Substitutions in a nanobody against a Campylobacter helveticus helix-turn-helix domain-containing protein

Target, the helix-turn-helix domain-containing protein: MKTIKMVKKDGSFNEQKYYTVKEVADIFGITQATAIKWGNAGKFKVMRFGRQRYILVAEIVDFQQKSIL

Starting nanobody (VHH), numbered sequentially along the chain: QVQLVESGGGLVQPGGSLRLSCAASGFTFSPLVRGWYRQAPGKQRELVARFNIFGLINYADSVKGRFTISGDNAKNTVYLQMNSLKPEDTAVYYCNARIIDVARGGGLVDYWGQGTQVTVSS

Modelled complex:
Amino acid sequence: MKTIKMVKKDGSFNEQKYYTVKEVADIFGITQATAIKWGNAGKFKVMRFGRQRYILVAEIVDFQQKSIL
Amino acid sequence: QVQLVESGGGLVQPGGSLRLSCAASGFTFSPLVRGWYRQAPGKQRELVARFNIFGLINYADSVKGRFTISGDNAKNTVYLQMNSLKPEDTAVYYCNARIIDVARGGGLVDYWGQGTQVTVSS
Repeated sequence: MKTIKMVKKDGSFNEQKYYTVKEVADIFGITQATAIKWGNAGKFKVMRFGRQRYILVAEIVDFQQKSIL
Repeated sequence: QVQLVESGGGLVQPGGSLRLSCAASGFTFSPLVRGWYRQAPGKQRELVARFNIFGLINYADSVKGRFTISGDNAKNTVYLQMNSLKPEDTAVYYCNARIIDVARGGGLVDYWGQGTQVTVSS
């Protein structure tokens, strides 16, 4: 899990946490290739920072909360 | 208070069948992954079967074609149908549920039941 600072419009910082694709794969018990395929299909948003793919932690949490029993 | 309760274990002859159930309570949402693990005396706990909320299922190679995992979301219950049982399947079977803990900034949390004994013996 990685924390990334982003500069907001007013010049202040917003910190957000990201999973790597490997971490998402481990969470859901899938291959990294499957996690990438699911991201390309829009199951969750994949973001790039440099050469690496990341998934916002808040997005996976939101997905979990929407699966209400 | 999250609680997982296994049932359906017992003594069965080789070639027999058992159906395990895992009733879950205390969740306000579906866990990301649910599954069954087993532990034989003197061995490490090993995966038997699991599925995630996207519907992908994984089986251990040793149980493929013999065991079937399924769920009933209305009852918040996960099942393991075990057919063609072998002495090597003798173990305590544990139910597992996996969530992401918001309060821990997205840390992974696994919940475990107390286990149910399965004994396959002639």

All structures and binding effects are computational predictions, not experimental measurements.

Step 1. The L32Q+N52T+I100L variant is predicted to bind far more weakly than the starting design, which remains the baseline. In the starting binder, L32 (CDR1) rests against target F28 and Q64, while N52 (CDR2) contacts target F28 and hydrogen-bonds to its backbone. Binder I100 (CDR3) meets target Y19, I27 and I60. The variant cannot be placed reliably, and no single substitution can be blamed.

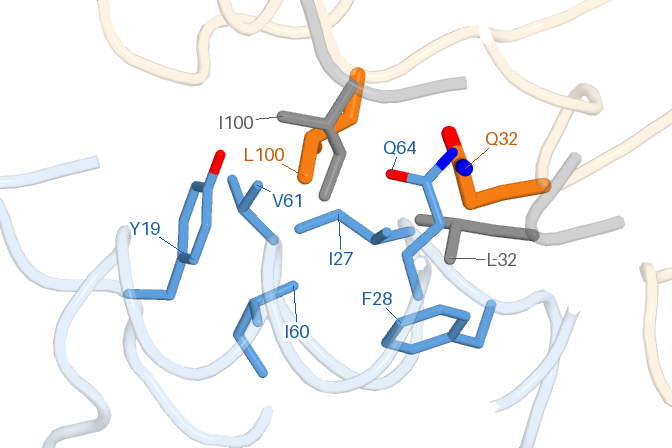
Binder I100L and L32Q near target Y19, I27, F28 and Q64, with old side chains gray, new ones orange and target residues blue. In every panel, a dashed line is a polar contact in that particular model; the text follows the consensus of the predictions, so the two can differ.

Step 2. For F29A+L32S+I53F, predicted binding is weakened relative to the baseline. Two CDR1 side chains that contact target Q64 shrink, and a ring replaces the CDR2 isoleucine beside target F28. Poorer hydrophobic packing is plausible, but the variant's position is too uncertain to confirm it.

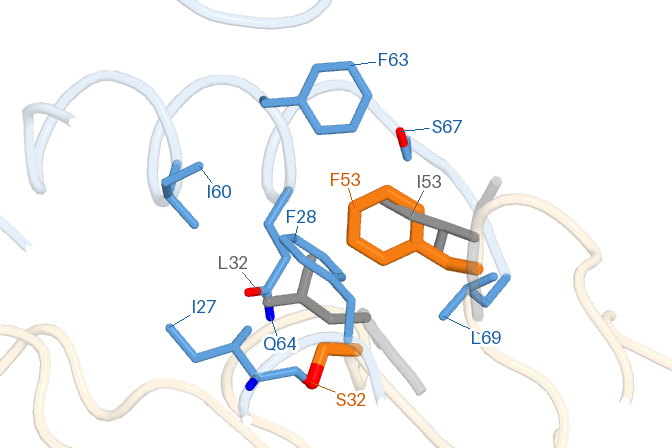
Binder L32S and I53F near target F28, F63 and Q64.

Step 3. Under F29Q, predicted affinity rises, and the substitution is carried forward. Glutamine keeps the contact with target Q64 and adds a hydrogen bond that phenylalanine cannot make, which may explain the gain. The backbone of neighboring binder S30 also switches its hydrogen bonding from target S67 to Q64.

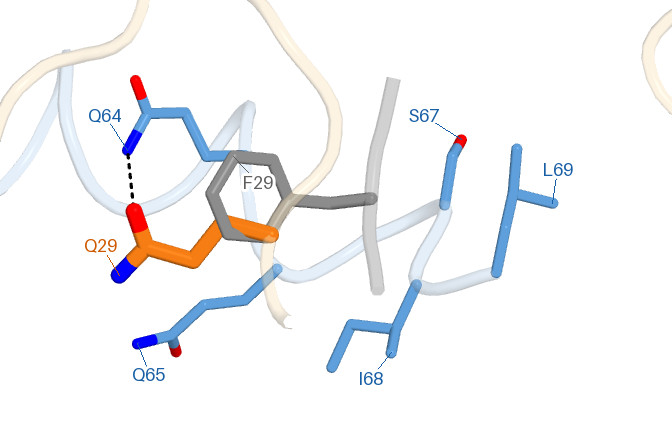
Binder F29Q near target Q64, Q65 and S67.

Step 4. S30R is judged inconsequential for predicted binding and is not kept. Arginine loses serine's contacts with target S67 but preserves the packing and backbone-to-backbone hydrogen bond with target Q64. That bond needs no particular side chain, which may account for the tolerance.

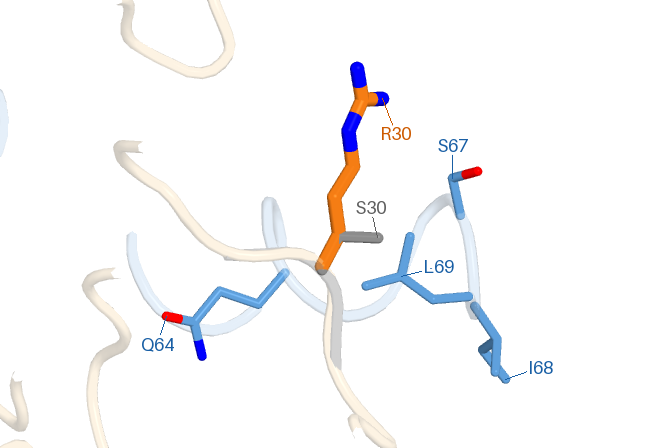
Binder S30R near target Q64 and S67.

Step 5. For Q29F+S30R+L108T, computed binding is essentially unchanged, and the baseline stands. Binder F29 gives up the hydrogen bond to target Q64 but lies against Q64 and Q65. Binder R30 bonds through its backbone to target S67 and reaches L69, while CDR3 position 108 still only grazes target I27. The other substitutions may offset the loss of glutamine.

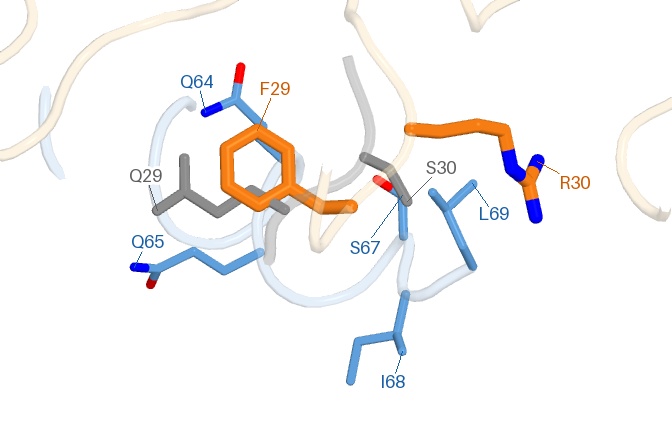
Binder S30R and Q29F near target Q64, Q65, S67 and L69.

Step 6. Under Q29K+L32W+I100S, predicted affinity falls sharply, and no reliable complex emerges. Lysine replaces the amide bonded to target Q64, tryptophan adds bulk beside target F28, and serine removes a hydrophobic group from target Y19, I27 and V61. Any of these could contribute.

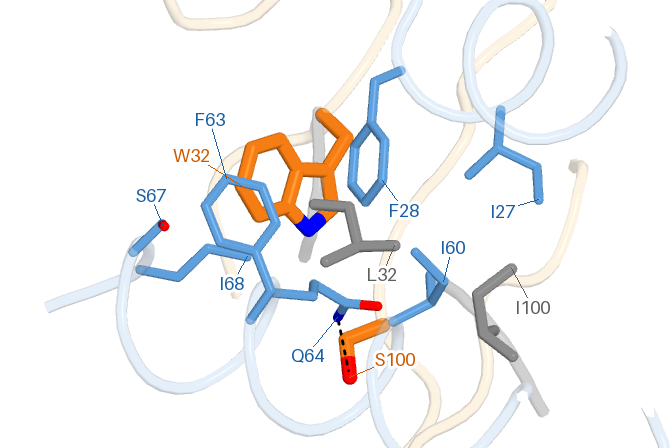
Binder L32W and I100S near target I27, F28 and Q64.

Step 7. The predicted effect of L56R is negligible, so leucine stays. Both side chains at this CDR2 position lie against target I30 and W38, suggesting that the aliphatic stem of arginine can stand in for leucine.

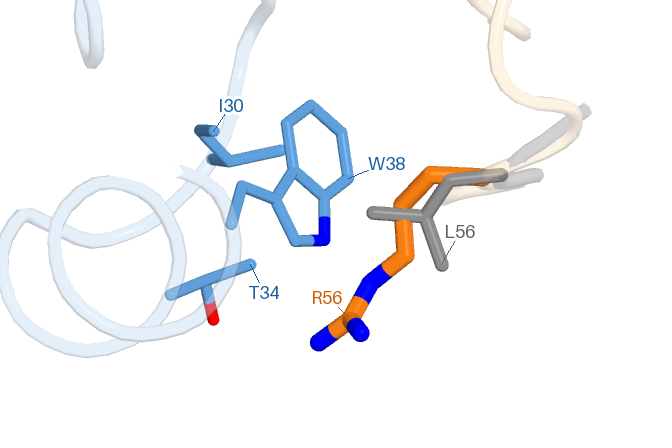
Binder L56R near target I30, T34 and W38.

Step 8. With Q29S, modelled binding is weaker than the baseline's. Serine still touches target Q64 but makes no hydrogen bond to it, and binder S30 stops packing against the same residue. Polarity alone appears insufficient, probably because serine lacks the reach of glutamine.

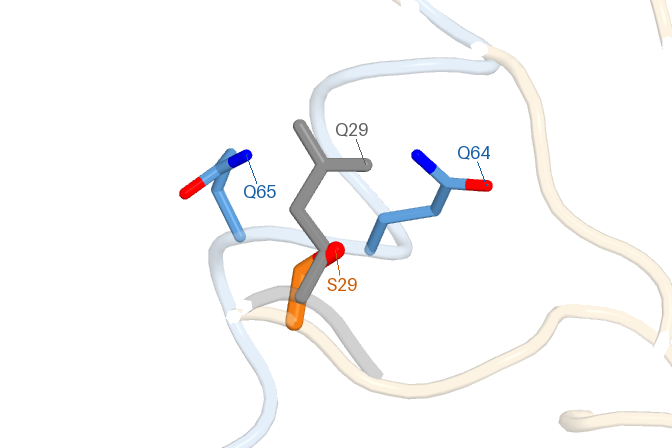
Binder Q29S near target Q64 and Q65.

Step 9. Under R98I, predicted affinity drops. In CDR3, binder R98 hydrogen-bonds to the backbone of target D26 and I27 and leans on I27, whereas isoleucine holds no stable contact. Binder V33 and R50 also lose their respective contacts with target F28 and G29. The backbone carbonyls near this helix end seem to call for a long hydrogen-bond donor.

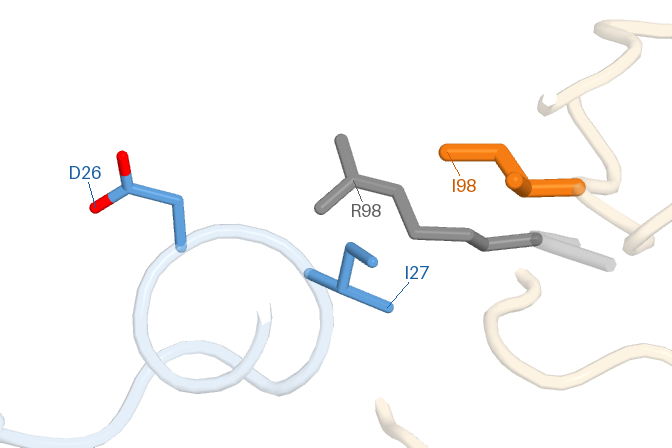
Binder R98I near target D26 and I27.

Step 10. R50M is predicted to be inconsequential and is not adopted. This CDR2 position loses its hydrogen bond to the backbone of target G29, and methionine only brushes target F28 and G29. Binder N58 takes up a bond to the same backbone, which may compensate.

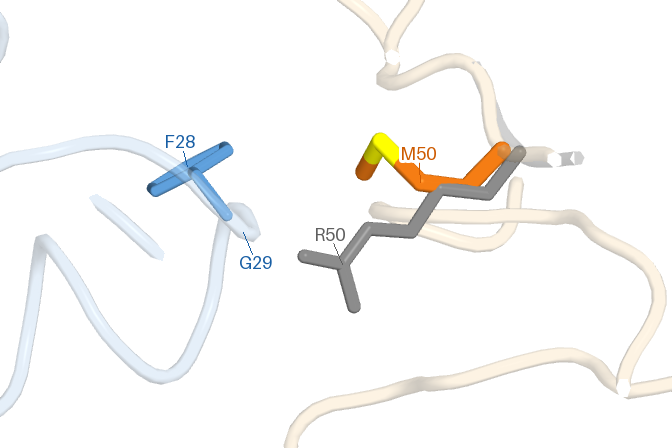
Binder R50M near target F28 and G29.

Step 11. For Q29L+N52F+L56W, predicted binding is greatly weakened relative to the baseline. The substitutions remove the amides bonded to target Q64 and the F28 backbone, and bring large rings into CDR2. Lost hydrogen bonds and crowding are both plausible causes, but the variant has no dependable placement to distinguish them.

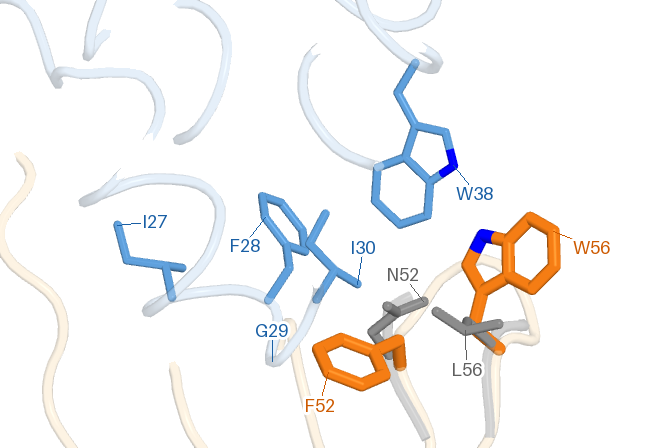
Binder N52F and L56W, overlaid on the baseline's pose, near target F28, I30 and W38.

Step 12. Under I100V, computed affinity moves upward, and valine joins the baseline. It keeps the contacts with target I27 and V61 and the bond from its backbone to target Q64, but no longer reaches target Y19. Binder S30 loses its bond to the target S67 backbone. These contacts do not explain the gain, though the smaller β-branched side chain may fit more easily.

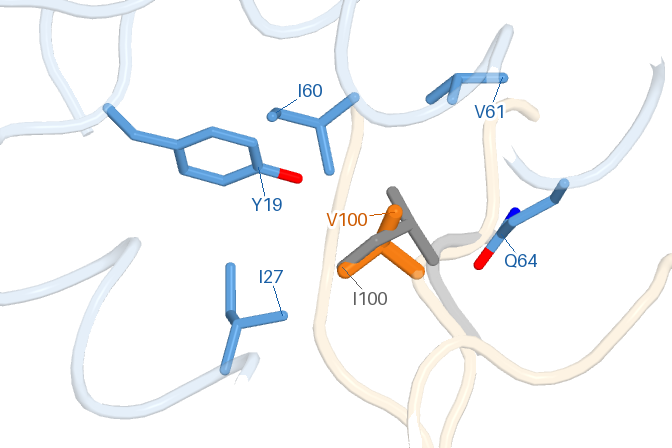
Binder I100V near target Y19, I27, V61 and Q64.

Step 13. The predicted verdict on L32Y+I53Q+I99L is strongly detrimental. In the baseline, binder L32 sits against target F28 and Q64, while binder I53 and I99 make only marginal contact. Crowding by tyrosine is therefore a reasonable suspicion, but its effect is not isolated and the bound arrangement is uncertain.

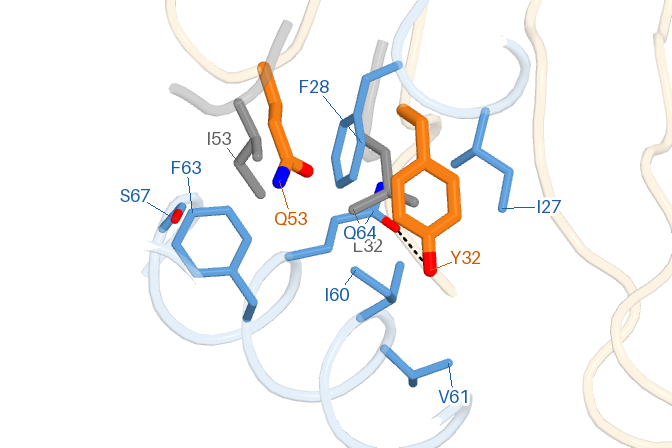
Binder L32Y and I53Q near target F28, F63 and Q64.

Step 14. With V100F, predicted binding is far weaker than the baseline's, and the binder cannot be positioned with confidence. The ring is probably too large for the space that valine occupies against target I27 and V61.

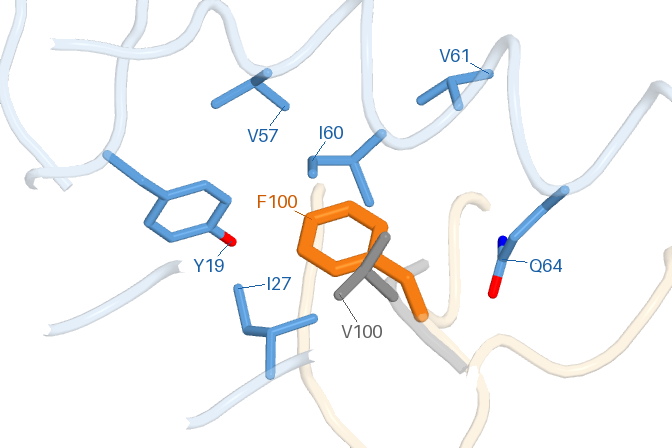
Binder V100F near target I27, I60 and V61.

Step 15. Under S30R+D101S+L108T, predicted affinity increases, and all three substitutions are retained. Binder R30 keeps serine's contacts with target Q64. In CDR3, position 101 has no lasting target contact before or after, and T108 touches target I27 more lightly than leucine does. The contacts do not account for the improvement, and no one substitution can take the credit.

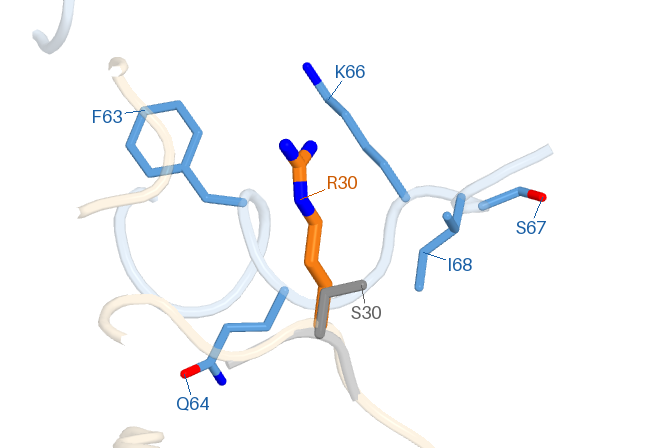
Binder S30R near target Q64, S67 and I68.

Step 16. V100L is predicted to be highly detrimental and is discarded. Leucine keeps valine's contacts and adds target I60, yet binder R30 loses its hold on target Q64, and binder N52 its packing against target F28. Similar shifts are tolerated in step 5, so they may not be the cause. Since isoleucine, of equal size, is accommodated earlier, side-chain shape probably matters here.

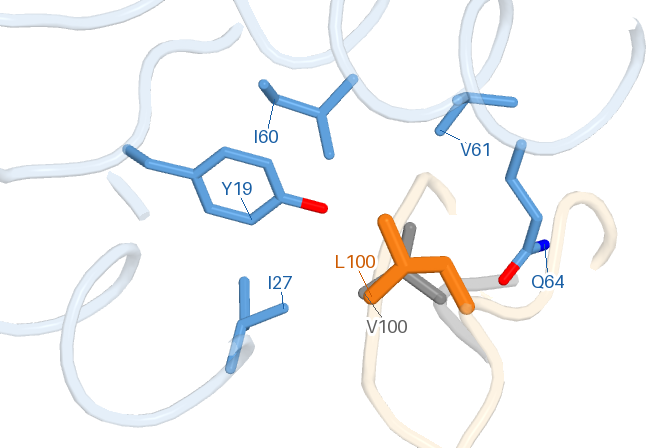
Binder V100L near target I27, I60, V61 and Q64.

The best design carries F29Q+S30R+I100V+D101S+L108T: QVQLVESGGGLVQPGGSLRLSCAASGFTQRPLVRGWYRQAPGKQRELVARFNIFGLINYADSVKGRFTISGDNAKNTVYLQMNSLKPEDTAVYYCNARIVSVARGGGTVDYWGQGTQVTVSS

It is predicted to bind far better than the starting design, and its interface is modelled with moderate confidence.

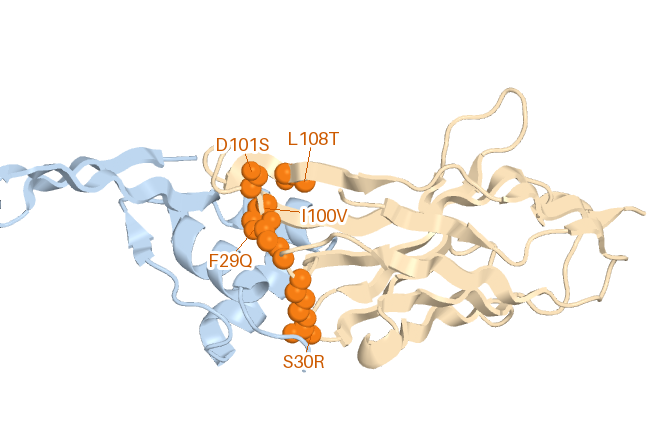
The final complex, with the target pale blue, the binder pale orange and side chains that differ from the start as orange spheres.

The predictions favor a binder that covers target I27, F28, V61 and F63 with hydrophobic side chains while hydrogen-bonding to target Q64 and the backbone from D26 to G29. In CDR3, they favor a long donor, arginine, at 98 and a small β-branched residue at 100, where valine outperforms isoleucine. Binder L32, V33, N52, I53 and F54 surround target F28. Every variant altering binder L32 or N52 fares worse, so keeping leucine and the small amide is prudent, although neither is tested alone.

At binder position 29, single substitutions favor glutamine over phenylalanine or serine, though it is not among the final model's contacts. Positions 30 and 56 tolerate arginine, position 50 tolerates methionine, and S30R+D101S+L108T is supported only as a set. The predictions argue against leucine or phenylalanine at 100, against isoleucine at 98 and, less certainly, against aromatic bulk at 32 and 52.